Designing a nanobody against a bacterial monooxygenase

The surface covered by this nanobody was largely helical: a stretch near the end of the target's chain, with neighboring helix and loop residues around it. The target was an antibiotic biosynthesis monooxygenase from Pseudomonadota, possibly one domain of a larger protein.

Target sequence: MIVLIGHFRLPADNVEAARAPITSVVSATRLEAGCVKYAYAEDPDDAGLFHVSEVWTDKASLDAHFASAHMKQWQADRQVLGMLDREITAYTTSSAEKL

Starting nanobody: QVQLVESGGGLVQAGGSLRLSCTASGRTDSIIAYAWFRQAPGKERDRVSAINKFSDLTWYHDSVKGRFTISRDNAKNTVYLQMNSLKPEDTAVYYCAAVAPSSPGSDPVYNYWGQGTQVTVSS

The two are predicted to dock like this:
């Protein structure tokens, strides 16, 4: 499995405008084959900081995600909204255990 | 391989209006967003407005909100900036810019720029 963990920042004044674009990309992504988890969550103590957590079954599913129409739209939306400080790391995992 | 050409700049009195146009050519299907930037003498280049190519999502710098309107015509590969109630501080070279990622998953940066068009607002 591939786990993506990271964050991005939106200017605090743009967070409200981002809600519909974020809902749109998240809802569309959760319907993709191979999407196990997909979440953006605003930090409760740092306005405009968003934590990212994603889980994908394999690299082919992740590559198909990056090529999707909703990701192309999200790339444009996040650029217009002034996203900065984006840092996302992909981890290839050999096992997973439910705690 | 995207080219951007601006037009519509000029000299105008304070309180006047101008409409800038920017026409894209080449691999325009790769464009996902447009923006207008401006640079006044001795200042950094600042983003004035931006528009998503696929939706009505727009952004405006606070200094131009309510006065400037960005729009697009995707059939003509053209983006516009309607500038109303112009002030002397709006005097700058205005640049059209486009986001056109070279591959899926690339960071969306402004990688194509026009040559700029001068806007001069006299008092």

All structures and binding changes described here were predicted by computer, and none was observed experimentally. Residues are numbered sequentially along each chain, without an antibody numbering scheme. A script chose the mutations, all in the binder, and each trial was compared with the incumbent, the best design up to that point.

Trial 1 combined I32Y+N52R+T58R+G105R and came out far behind in the prediction. Originally, the binder's Ile32 in CDR1 rested against target Lys72, Gln75 and Ala76, while Asn52 in CDR2 hydrogen-bonded to target Asp77. The mutant could not be docked with confidence. All the replacements were larger, so crowding was plausible, but no single one could be blamed.

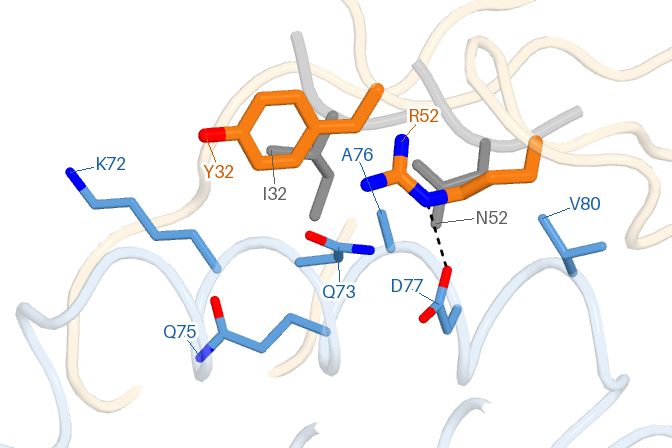
N52R and I32Y near target Lys72, Gln75, Ala76 and Asp77, with old side chains gray, new ones orange and target residues blue. Throughout, dashed lines are the polar contacts of just the one model drawn; the discussion ignores those that don't recur across predictions.

In trial 2, T58S was predicted to be tolerated, and the incumbent stayed. Threonine and serine alike only grazed target Val80 from this CDR2 position, so the lost methyl group probably mattered little.

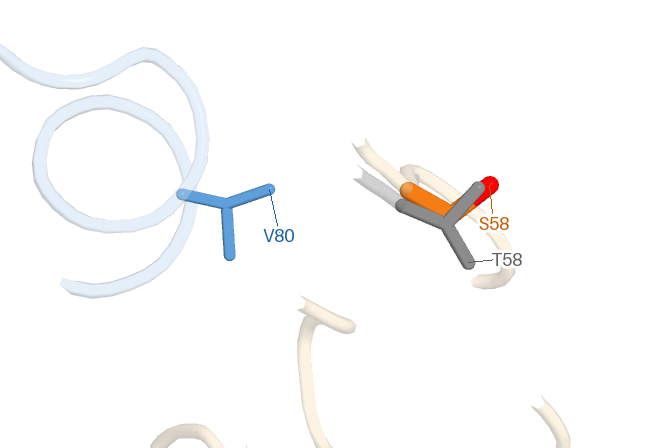
T58S beside target Val80.

Trial 3, G105K, was predicted to strengthen binding and became the incumbent. The CDR3 glycine had hardly reached target Phe66 and Gln75. Lysine lay against Phe66 and formed a salt bridge with target Asp63, despite nearing the like-charged target Lys59. Binder Pro104 and Tyr110 also gained hydrogen bonds, to Gln75 and Gln79 respectively. A long side chain seemed to use surface that glycine left bare.

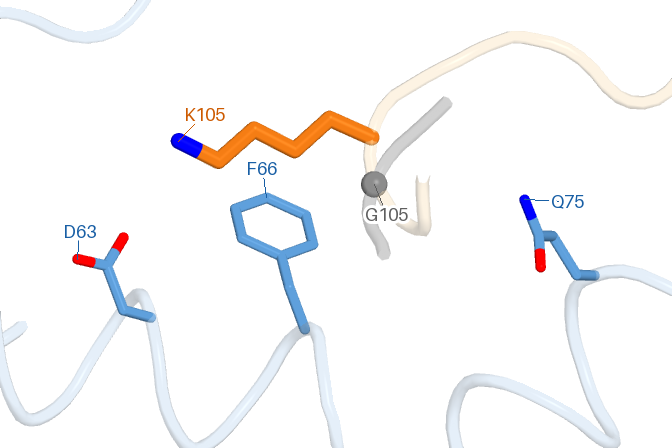
G105K with target Asp63, Phe66 and Gln75.

Trial 4, I32F+F54L+L57F+P104V, was predicted to bind far worse. Besides Ile32, it replaced Phe54, which lay on target Lys72 and Gln73; Leu57, on Asp77, Val80 and Leu81; and Pro104, on Phe66. No reliable complex emerged. The replacements were all hydrophobic, suggesting that shape mattered as well as greasiness.

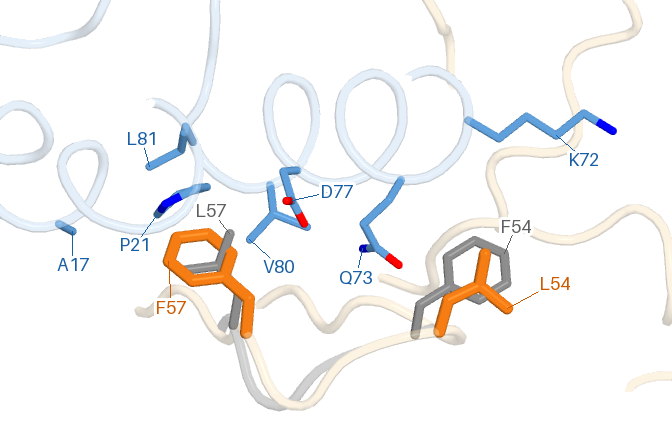
L57F and F54L with target Lys72, Gln73, Asp77, Val80 and Leu81.

P108S, in trial 5, was predicted to weaken binding. The CDR3 proline had fitted against target Gln75, Arg78 and Gln79, whereas serine kept only Gln79, and binder Tyr110 lost its hydrogen bond. In this version of the loop, serine apparently failed to make up for the ring's packing.

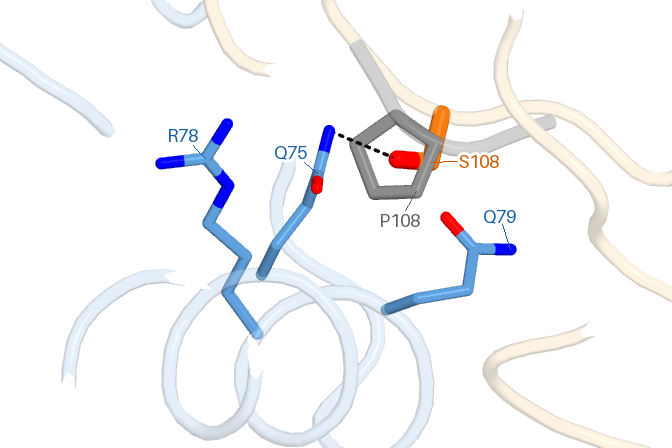
P108S with target Gln75, Arg78 and Gln79.

Trial 6 introduced P101E, which came out behind in the prediction. Proline had only brushed target Gln75, and glutamate gained a salt bridge with target Lys72. Further along CDR3, however, Pro104 lost its backbone hydrogen bond and Lys105 its salt bridge. The new charge pair may have pulled the loop from a better position.

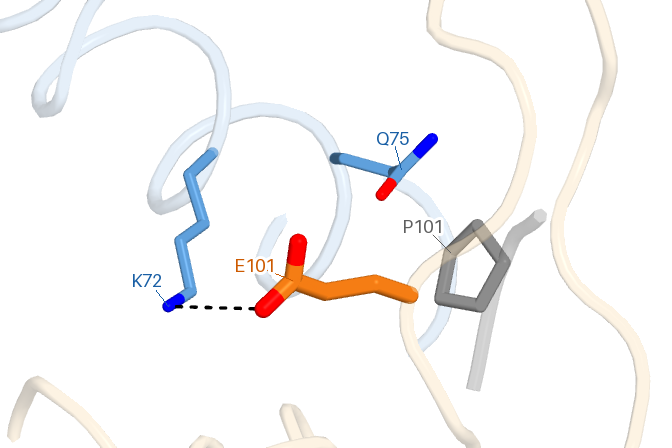
P101E with target Lys72 and Gln75.

In trial 7, N52S was predicted to be advantageous and was carried forward. Serine preserved the hydrogen bond to target Asp77, while nearby binder Ser55 now bonded to Asp77 too and touched target Gln73. The shorter side chain perhaps let CDR2 settle closer to the helix. The gain came despite losses in CDR3, including the Lys105 salt bridge, so that charge pair appeared dispensable.

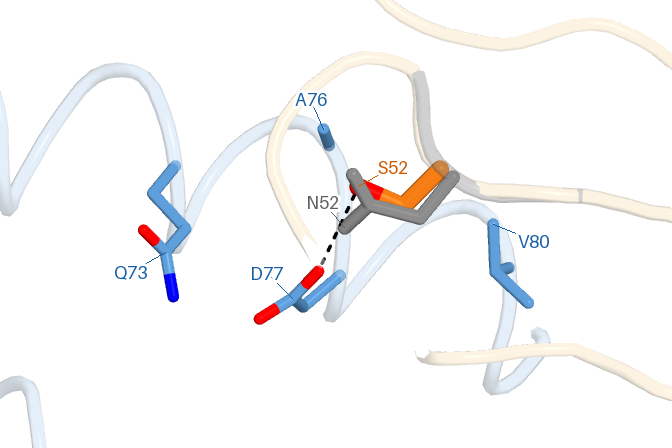
N52S with target Gln73, Ala76, Asp77 and Val80.

Trial 8 tested I32M, which was predicted to be severely damaging. Methionine touched target Gln75 and Ala76 just as isoleucine had. Binder Ser55 lost its packing on Gln73 and Ser103 its backbone bond to Gln75, but other contacts were gained, leaving the size of the drop unexplained. Isoleucine's compact, branched shape may have helped seat the neighboring loops.

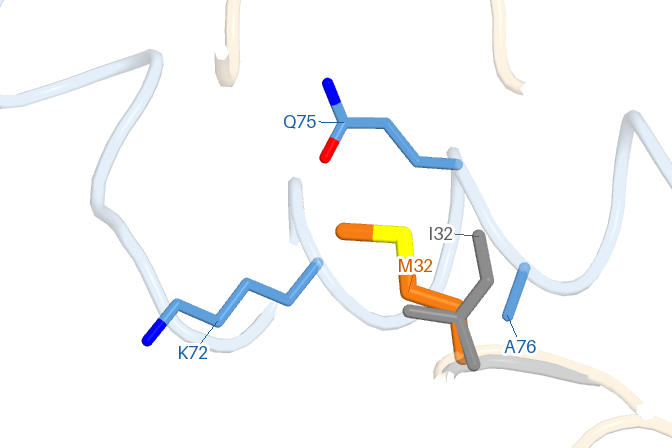
I32M with target Lys72, Gln75 and Ala76.

Trial 9, I32L+A33T+F54L+S55L, fell far behind in the prediction. Thr33 gained packing on target Ala76 and Val80, but Leu32 let go of Gln75 and Leu54 of Lys72. Leu55 reached target Pro21 and, lacking a hydroxyl, gave up the bond to Asp77. Binder Asp107 also lost its salt bridge with target Arg86. The added nonpolar contact apparently could not cover these losses.

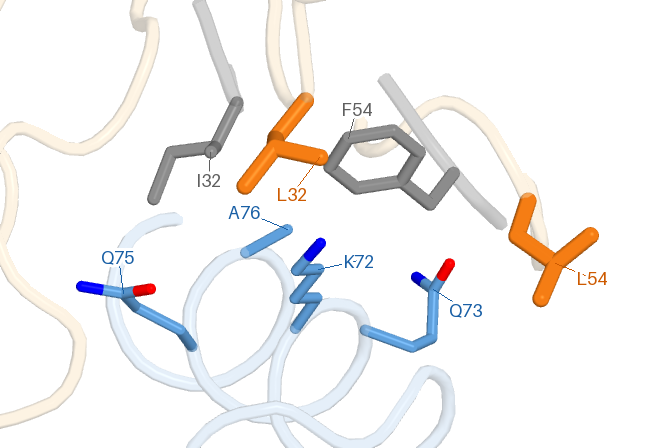
I32L and F54L with target Lys72, Gln73, Gln75 and Ala76.

With S52I+S55Y+L57F+S103T, trial 10 was predicted to bind much worse. The model found no convincing placement for it. Both CDR2 serines had bonded to target Asp77, Leu57 had packed among target Pro21, Asp77, Val80 and Leu81, and Ser103 had bonded to Gln75 through its backbone. Extra bulk around Asp77 was a plausible, untested cause.

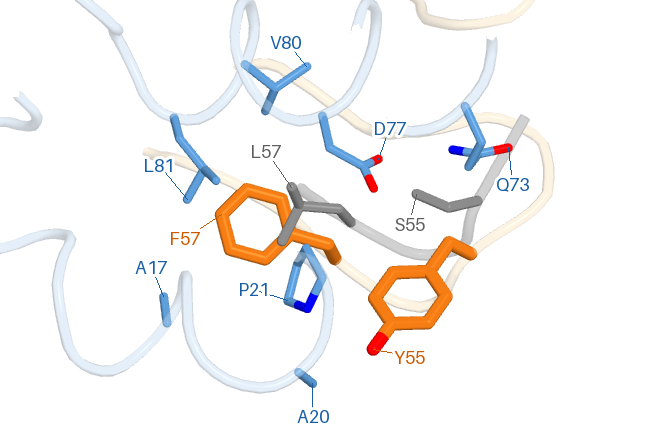
L57F and S55Y with target Pro21, Gln73, Asp77, Val80 and Leu81.

Trial 11 brought I32A+S52A+P101V+D107N and was predicted to weaken binding greatly. Ala32 retained only target Ala76, and Ala52 could not hydrogen-bond to Asp77. Val101 still touched Gln75, while neutral Asn107 stayed against target Arg86 without the salt bridge. Both packing and polar contacts were lost, so the cost could not be assigned to one mutation.

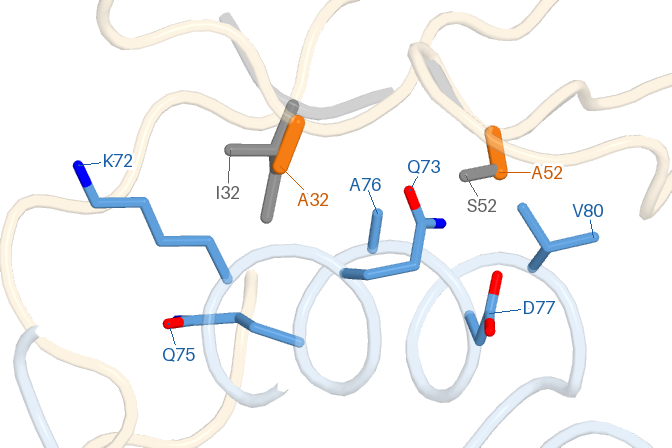
I32A and S52A with target Gln75, Ala76 and Asp77.

Trial 12, S30D+D56G+P108S+V109T, came out ahead in the prediction and became the incumbent. Positions 30, 56 and 109 had no lasting target contact before or after. Ser108 traded proline's packing on target Gln75 and Gln79 for a hydrogen bond to Gln75, and Ser52 nestled against Ala76 and Asp77, although Asp107 lost its salt bridge. Since P108S alone had lost in an earlier incumbent, its effect seemed to depend on context. Changed loop shapes may have helped, but the credit belonged to the set.

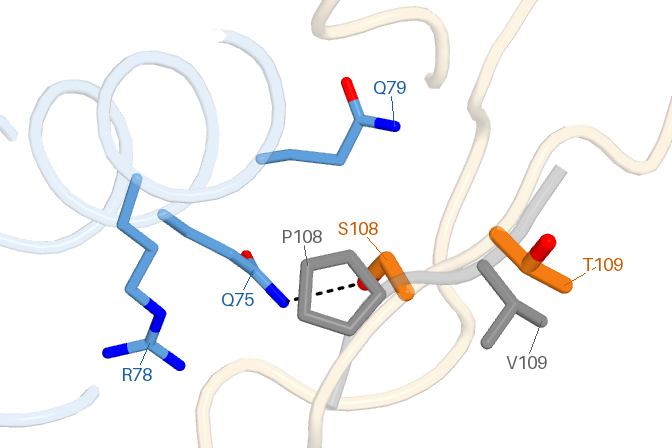
P108S and V109T with target Gln75, Arg78 and Gln79.

T58K, in trial 13, left predicted binding about the same and was not kept. Lysine made no more than threonine's glancing contact with target Val80, consistent with a side chain pointing away from the interface.

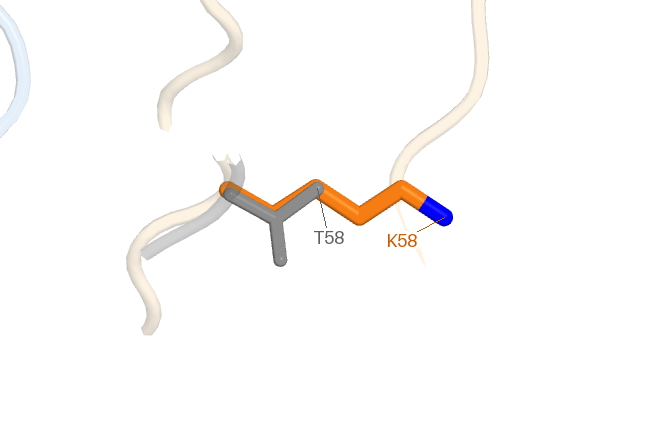
T58K, with no target residue close enough to be drawn.

Trial 14, P101T, was predicted to be tolerated, without displacing the incumbent. Threonine largely gave up proline's contact with target Gln75, and binder Ile32 slipped off Lys72. Those contacts seemed to contribute little.

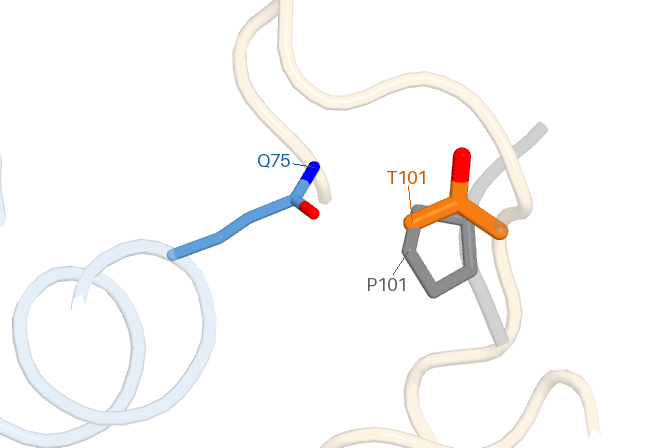
P101T beside target Gln75.

In trial 15, I32L+S55N+P104F+Y110G was predicted to be highly damaging. Leu32 kept only target Ala76, and Asn55 held Asp77 but lost Gln73. Phe104, despite its size, scarcely met target Phe66. Gly110 surrendered tyrosine's packing and hydrogen bond with target Gln79. With losses in every CDR, new hydrogen bonds from binder Arg47 and Asp107 apparently fell short.

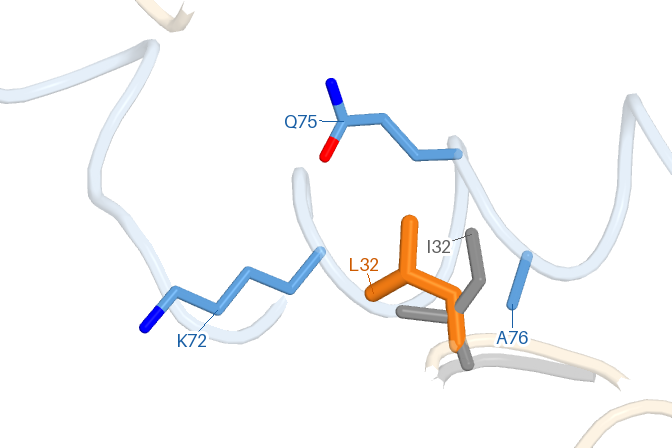
I32L with target Lys72, Gln75 and Ala76.

Trial 16, I32R+I51E+F54W+S108N, was predicted to bind worse. Arg32 stayed against target Lys72 and Ala76 and hydrogen-bonded to Gln75, while position 51 remained marginal. Trp54 lost target Gln73, and Asn108 exchanged the bond to Gln75 for a backbone bond with Gln79. Binder Ser103 and Lys105 lost backbone bonds as well, suggesting that CDR3 had shifted unfavorably.

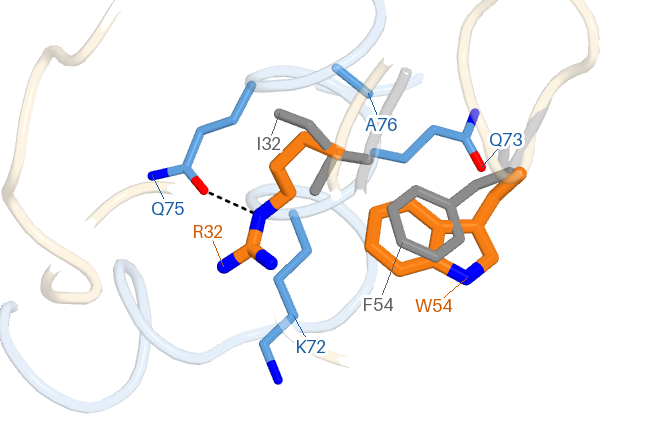
I32R and F54W with target Lys72, Gln73, Gln75 and Ala76.

The best design overall came from trial 12 and carried S30D+N52S+D56G+G105K+P108S+V109T. It was predicted to bind far better than the starting nanobody, with a confidently modelled interface.

Final nanobody: QVQLVESGGGLVQAGGSLRLSCTASGRTDDIIAYAWFRQAPGKERDRVSAISKFSGLTWYHDSVKGRFTISRDNAKNTVYLQMNSLKPEDTAVYYCAAVAPSSPKSDSTYNYWGQGTQVTVSS

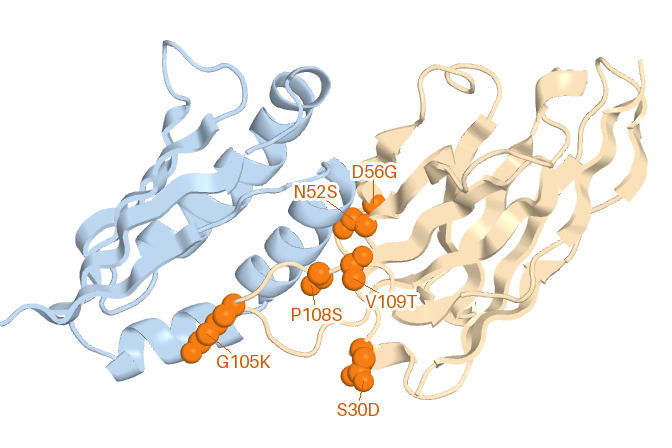
The whole final complex, with the target pale blue, the binder pale orange and side chains that differ from the start as orange spheres.

On this target, the predictions favored a close fit along the helix from Lys72 to Leu81. They favored isoleucine at binder position 32, against target Lys72, Gln75 and Ala76: every design replacing it lost, though only methionine was tested alone. Around target Asp77, they favored small hydrogen-bond donors, namely Ser52 with Ser55 beside it. Binder Phe54 covered Lys72 and Gln73, Leu57 filled the patch around Pro21, Val80 and Leu81, and Tyr110 held Gln79, although these were only changed alongside other mutations.

In CDR3, the predictions favored lysine over glycine at position 105, against target Phe66, in a loop that hydrogen-bonded to Gln75, Arg78 and Arg86. Serine at 108 was favored only in combination, and position 58 allowed some freedom. The changes to avoid were glutamate at 101 and, more tentatively, added bulk around Asp77 or several contact residues swapped at once. Salt bridges were a poor guide to predicted binding, and the best design had none.